# Mutating an antibody against a Dyella DNA primase

An arginine on a helix, able both to pair with acids and to pack against rings, marks this site on DNA primase from an unclassified Dyella. The binder is an antibody Fv. All structures here are predicted, and every verdict on binding is computed from them rather than measured.

Target: MTFRTINESTLPRNWRKRLPRPMDYYPSELRALRRTYPGGIEGHCPFCGDRHRALKVDLRGAERHWRCFACDQQGDIVDFHHRKAGLSFESAVLSLMEMR

Starting design: VH: DVQLQESGPSLVKPSQTLSLTCSVTGDSITRDVWSWIRKFPGNRLEYMGYVDYTGYTYYNPSLKSRISITRDTSKNQYYLDLNSVTTEDTATYYCANGDLTYWGQGTLVTVSA VL: DIVLTQSPATLSVTPGNSVSLSCRASQSVSRNLHWYQQKSHESPRLLIKYASTLASGIPSRFSGSGSGTDFTLSINSVETEDFGMYFCQQLKGSLKTFGGGTKLEIK

Predicted structure:
Amino acid sequence: MTFRTINESTLPRNWRKRLPRPMDYYPSELRALRRTYPGGIEGHCPFCGDRHRALKVDLRGAERHWRCFACDQQGDIVDFHHRKAGLSFESAVLSLMEMR
Amino acid sequence: DVQLQESGPSLVKPSQTLSLTCSVTGDSITRDVWSWIRKFPGNRLEYMGYVDYTGYTYYNPSLKSRISITRDTSKNQYYLDLNSVTTEDTATYYCANGDLTYWGQGTLVTVSA
Amino acid sequence: DIVLTQSPATLSVTPGNSVSLSCRASQSVSRNLHWYQQKSHESPRLLIKYASTLASGIPSRFSGSGSGTDFTLSINSVETEDFGMYFCQQLKGSLKTFGGGTKLEIK
């Protein structure tokens, strides 16, 4: 599976360093949040009807990767926000940057 | 550049399905997120939902049991279906991209017996 | 749902004077707030992105400020083409919501 390439020509330099940390973002976006071992969080997937904490976020990786094991959607924090907020990838980056 | 145009009936009877088409020119609909928004009499705006790059859809929870957004990439169009309409669904309907930077002209749909 | 409350509902102004329009959110939206203008028989036009960034092609007499729950759109020296409706819109929550609008009209 290949992640969509972001058009960076309209984005500030070093935008990847200006995104919120997973623990500053996901808790407000996931229902039924729970910490997992080793080094993760999980919750109900907002993109399907999951009620079994099938969405899991790996906090150890530099990509801040998430995957729903019920619907198989996955990506990094930008992919998550893009889909949840209904924004273009570039606008999802800008929106995330304004969250600190 | 990108242009959007709504089309469909201007009058729909209660209990029927309101069906609208958004025709997009100037870019492929596979390259953006595409939304429907409506403005009620009295200037209240309501976000209805979107369809994204992959065909994933999101719907406003207040409409979720009645709304469907679909697309036809070969025609470069996307669609709104709103089931079981009432007079409270009378509004001007807009199509727009996900960032809400490009809007159609809007089409008034009246729901009346 | 994040509720946006705009005030005043109507603002009468003589061209050449400056005005400020208020938008208050029911919970913090950080800087994830946009401002739109809508004139009669037109679609909404984006004015301000992310509380304070001027959208492309928008005159510099428009400016925005605020963060969290309190936001202001300012128009320095109102011109006759500025009359119409103004809406704030938040994109912090999963559901985009709009304020009820402020009508800017000639005094």

Numbering runs sequentially along each chain, not by an antibody scheme. Binder residues are marked heavy or light, and unmarked residues are the target's. Each variant is compared with the working design, the best so far.

## Heavy Val33 to Ser, heavy Tyr50 to His, heavy Tyr56 to Leu, light Leu91 to Ser

Heavy Val33 and heavy Tyr50 touch Gly86, the latter also hydrogen-bonding to Arg83's backbone. Heavy Tyr56 lies against Phe47 and Arg83, and light Leu91 against Leu87. What if all four shrink?

Prediction: Computed binding goes down sharply, leaving no reliable pose. Lost packing is plausible, but no single mutation can be blamed.

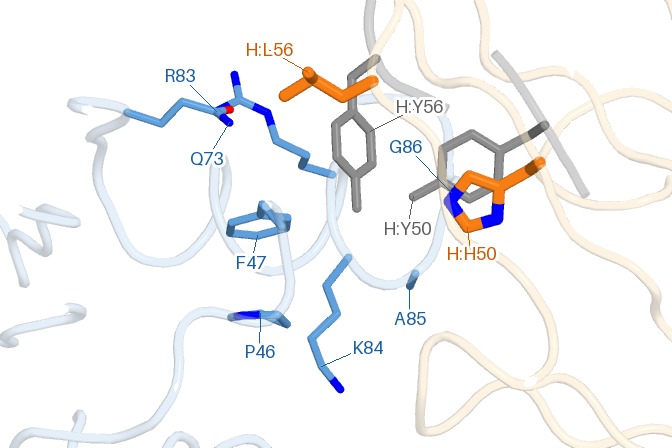
Heavy Tyr50 to His and heavy Tyr56 to Leu, old side chains gray and new orange, with target residues including Phe47, Arg83 and Gly86 in blue. Each close-up shows one of several predicted models, with close polar atoms joined by dashes; the description keeps to bonds found in a majority of the models.

## Heavy Asp52 to Phe

Heavy Asp52 forms a salt bridge with Arg83. How does an uncharged ring compare?

Prediction: The variant underperforms in silico. The ring meets His82 and Arg83, but the salt bridge goes, as do hydrogen bonds from heavy Thr54 to Arg83 and light Lys96 to Gly86. In this setting, the losses probably outweigh the new contacts.

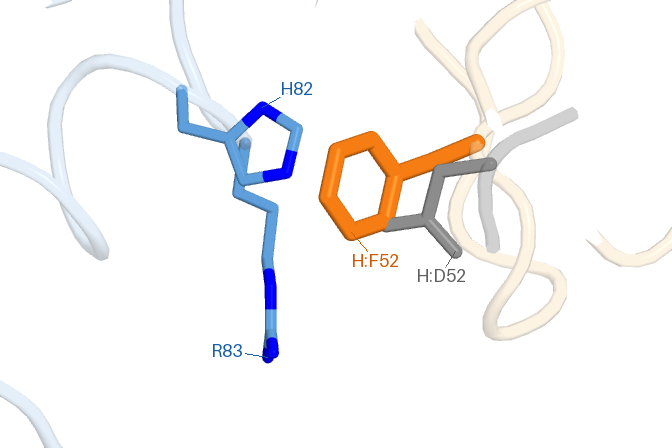
Heavy Asp52 to Phe beside His82 and Arg83.

## Light Arg31 to Trp

Light Arg31 rests against Glu98 and pairs with its charge. What does tryptophan do here?

Prediction: By the model, this variant is far less likely to bind. Its placement is uncertain, but a bulky neutral ring presumably cannot replace the salt bridge.

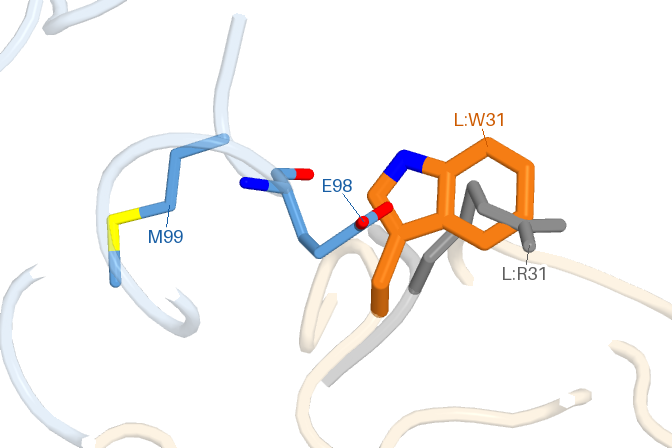
Light Arg31 to Trp near Glu98 and Met99, overlaid on the earlier pose.

## Light Asn32 to Tyr

Light Asn32 sits against Ser95, hydrogen-bonding to its backbone and side chain. How does tyrosine fare?

Prediction: The mutation is predicted to impair binding severely. No dependable pose emerges, perhaps because the ring is too large to sit so near the helix.

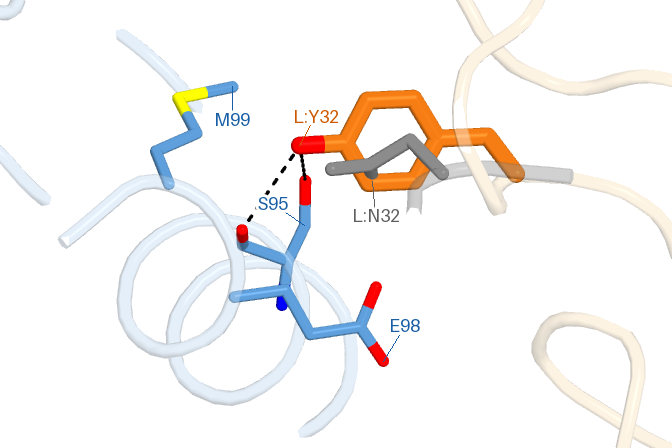
Light Asn32 to Tyr with Ser95, Glu98 and Met99.

## Heavy Thr54 to Pro, light Arg31 to Thr, light Asn32 to Leu, light Lys92 to Leu

Heavy Thr54 bonds to Arg83, light Arg31 to Glu98 and light Asn32 to Ser95, while light Lys92 grazes Glu29 and Met99. What follows from reducing their polarity?

Prediction: Computed binding falls steeply, and the model cannot place the antibody reliably. Losing the Glu98 salt bridge may contribute.

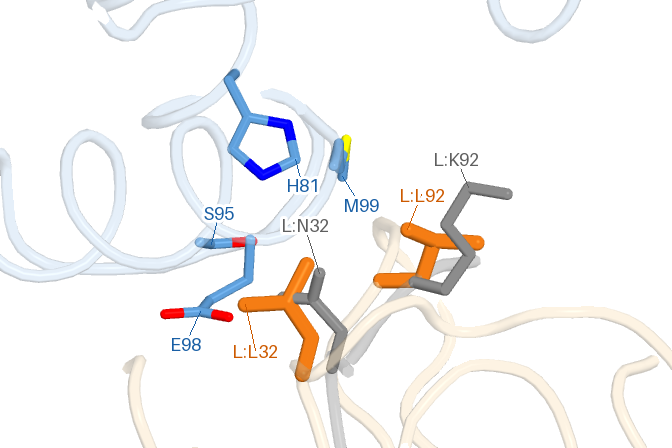
Light Asn32 to Leu and light Lys92 to Leu near Ser95 and Met99, overlaid on the earlier pose.

## Heavy Tyr53 to Leu

Heavy Tyr53 leans on Arg4, His82 and Phe89. What does a smaller hydrophobic residue change?

Prediction: Computed binding goes up, and the mutation enters the working design. Leucine only brushes His82 and Phe89, so the contacts do not explain the gain.

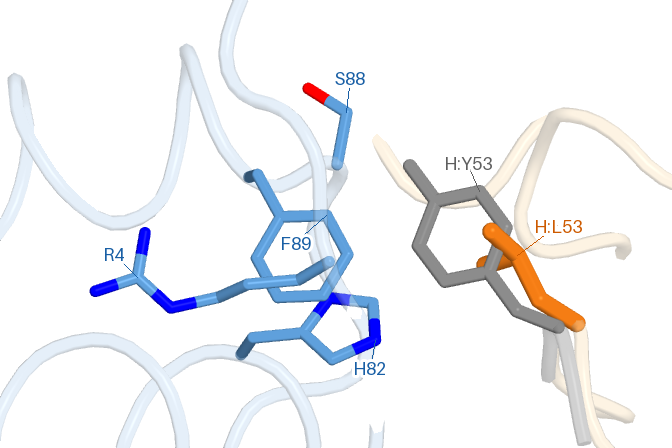
Heavy Tyr53 to Leu among Arg4, His82 and Phe89.

## Heavy Val33 to Thr, light Ser30 to Thr, light Arg31 to Lys, light Tyr50 to Met

Heavy Val33 touches Gly86, light Ser30 skims Glu98 and Met99, and light Arg31 pairs with Glu98. Light Tyr50 covers Leu94, Ser95 and Glu98 and bonds to Ser91's backbone. How do these replacements compare?

Prediction: They underperform badly in silico. Much packing survives and light Thr30 bonds to Glu98's backbone, but lysine makes no salt bridge and methionine no bond to Ser91. Either loss could matter.

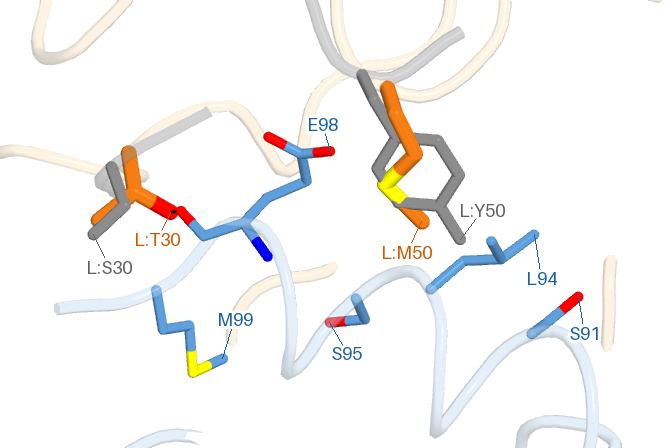
Light Tyr50 to Met and light Ser30 to Thr along Ser91, Leu94, Glu98 and Met99.

## Heavy Tyr56 to Met, light Lys92 to Val

Heavy Tyr56 contacts Phe47 and Arg83, and light Lys92 now rests on Met99. What happens when both change?

Prediction: Binding becomes much less likely, by the model, with no trustworthy pose. Flexible methionine may replace a flat ring poorly, though valine could share responsibility.

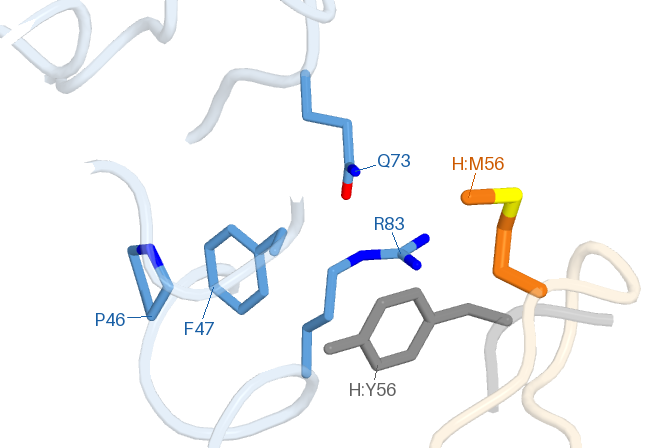
Heavy Tyr56 to Met near Phe47 and Arg83.

## Light Ser30 to Met, light Ser94 to Gly

Light Ser30 scarcely reaches Glu98 and Met99, while light Ser94 hydrogen-bonds to Lys84. What if one grows and the other shrinks?

Prediction: Computed binding holds about level, and the working design stays. Methionine settles against Met99 while glycine nearly loses touch with Lys84, effects that may cancel.

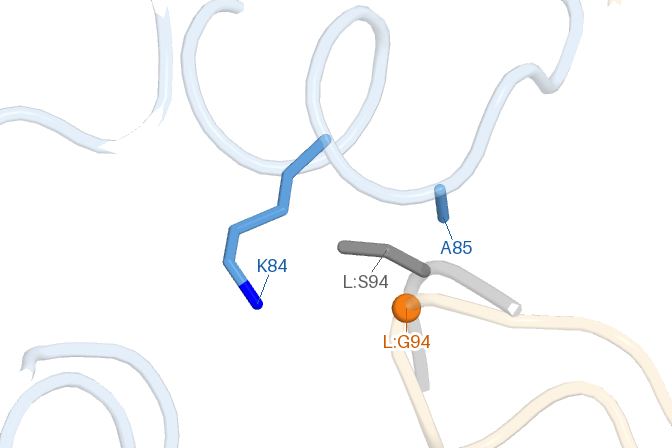
Light Ser94 to Gly beside Lys84 and Ala85.

## Heavy Asp52 to Trp, heavy Tyr56 to Ile, light Arg31 to Asn, light Ser94 to Glu

Heavy Asp52 and heavy Tyr56 engage Arg83, light Arg31 pairs with Glu98, and light Ser94 bonds to Lys84. What comes of replacing them together?

Prediction: The set is predicted to impair binding greatly. The pose is unresolved, and removing both salt bridges along with the tyrosine may be too much.

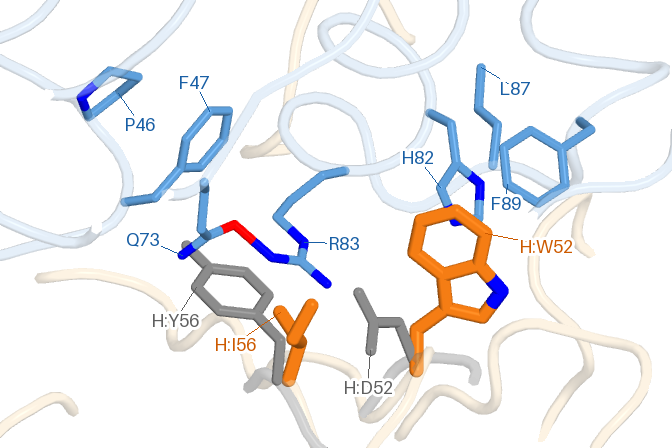
Heavy Asp52 to Trp and heavy Tyr56 to Ile near Phe47, His82 and Arg83, overlaid on the earlier pose.

## Heavy Tyr56 to Phe, light Ser94 to Leu

Heavy Tyr56 meets Phe47 and Arg83, and light Ser94 bonds to Lys84. What if neither position carries a hydroxyl?

Prediction: Computed binding drops a long way, without a credible pose. Since glycine at light position 94 appears tolerated, leucine's bulk or the missing tyrosine hydroxyl seems likelier to blame than the lost Lys84 bonds.

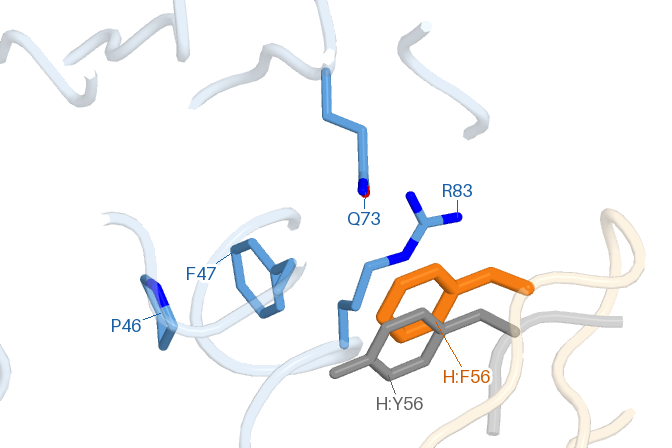
Heavy Tyr56 to Phe with Pro46, Phe47, Gln73 and Arg83.

## Heavy Tyr50 to Phe, light Ser30 to Lys

Heavy Tyr50 bonds to Arg83's backbone and touches Gly86, while light Ser30 grazes Glu98 and Met99. How does this pair fare?

Prediction: It outperforms in silico, and both mutations are kept. Phenylalanine lies over Ala85 and Gly86, while lysine contacts Met99 and hydrogen-bonds to its backbone. Either the ring's fit or lysine's reach could be responsible.

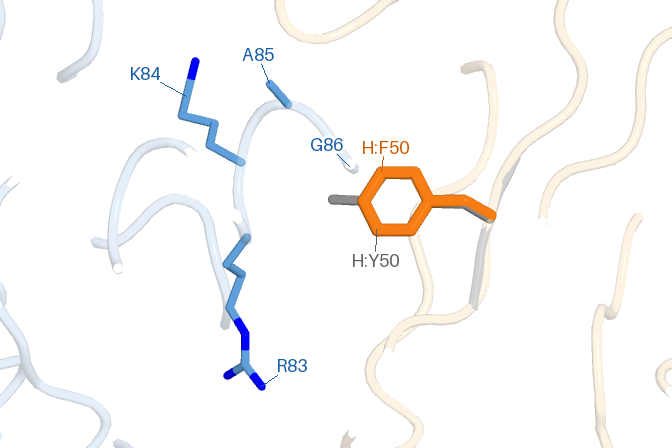
Heavy Tyr50 to Phe beside Arg83, Ala85 and Gly86.

## Heavy Asp52 to Phe, light Leu91 to Phe

Heavy Asp52 still pairs with Arg83, and light Leu91 touches Leu87. What do two phenylalanines bring?

Prediction: The model finds this variant less likely to bind. Heavy Phe52 meets His82 and Arg83, and light Phe91 keeps Leu87. Light-chain bonds to the backbones of Ser91, Ser95 and Met99 vanish, suggesting a shift along that helix.

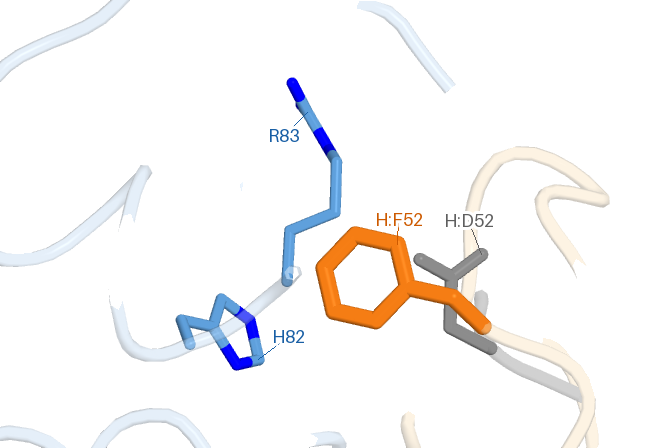
Heavy Asp52 to Phe with His82 and Arg83.

## Heavy Val33 to Thr, heavy Asp52 to Phe, heavy Thr101 to Val, light Asn32 to Val

Heavy Val33 touches Gly86, heavy Asp52 pairs with Arg83, and light Asn32 bonds to Ser95. Heavy Thr101 has no consistent partner. What is the combined effect?

Prediction: Together they are predicted to improve binding, and all join the working design. Heavy Thr33 adds a bond to Gly86's backbone, heavy Phe52 covers His82 and Arg83, and heavy Val101 still lacks a partner. Light Val32 meets Glu98 and Met99, while light Tyr50 gains a bond to Ser95. Heavy Phe52 underperforms alone, so its companions probably compensate or alter its setting.

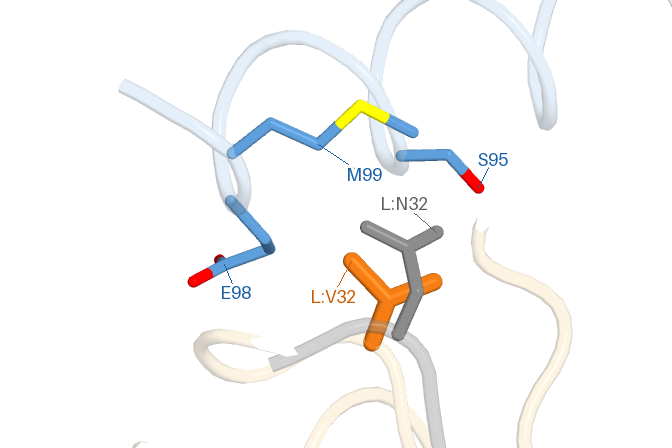
Light Asn32 to Val near Ser95, Glu98 and Met99.

## Heavy Gly98 to Met, light Tyr50 to Thr

Heavy Gly98 skims Gly86 and Leu87, while light Tyr50 spans Ser91, Leu94, Ser95 and Glu98. What does redistributing bulk do?

Prediction: Computed binding goes down heavily. Methionine reaches Leu87 and Ser88, but threonine merely brushes Leu94, and heavy Thr33 loses its Gly86 bond. Uncovering the helix or crowding the loop could explain this.

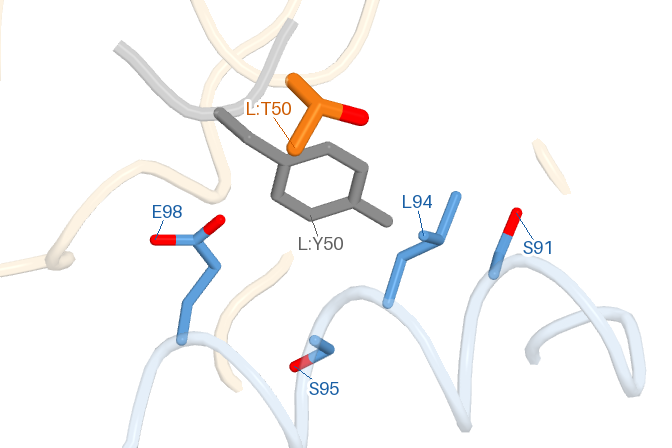
Light Tyr50 to Thr with Ser91, Leu94, Ser95 and Glu98.

## What the predictions favor

The best design carries heavy Thr33, heavy Phe50, heavy Phe52, heavy Leu53, heavy Val101, light Lys30 and light Val32. By the model, it is far more likely to bind than the start.

Final design: VH: DVQLQESGPSLVKPSQTLSLTCSVTGDSITRDTWSWIRKFPGNRLEYMGFVFLTGYTYYNPSLKSRISITRDTSKNQYYLDLNSVTTEDTATYYCANGDLVYWGQGTLVTVSA VL: DIVLTQSPATLSVTPGNSVSLSCRASQSVKRVLHWYQQKSHESPRLLIKYASTLASGIPSRFSGSGSGTDFTLSINSVETEDFGMYFCQQLKGSLKTFGGGTKLEIK

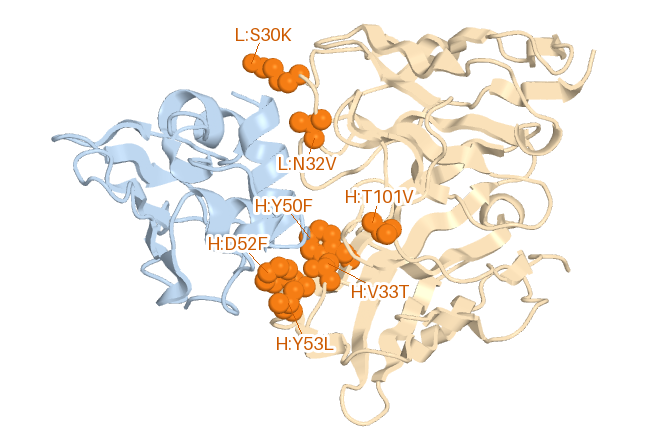
The final complex, target pale blue and binder pale orange, with side chains that differ from the start as orange spheres.

Around Arg83 and the following loop, the predictions favor aromatic packing from heavy Phe50 and heavy Tyr56, with heavy Thr33 supplying a backbone hydrogen bond. Heavy Phe52 is favored only alongside its companion mutations. Light Leu91 covers Leu87, and small light Ser94 bonds to Lys84. Heavy Asp99 bonds to Ser88 and Ser91, and light Lys96 to Ala85, though neither is tested.

Along the helix from Ser91 to Met99, the model prefers light Arg31 for the Glu98 salt bridge, light Tyr50 for broad packing and hydrogen bonds, compact light Val32 and long light Lys30. It disfavors large rings at light positions 31 and 32. Every variant replacing light Arg31, light Tyr50 or heavy Tyr56 does far worse in silico, usually amid other mutations, so these are the residues to keep.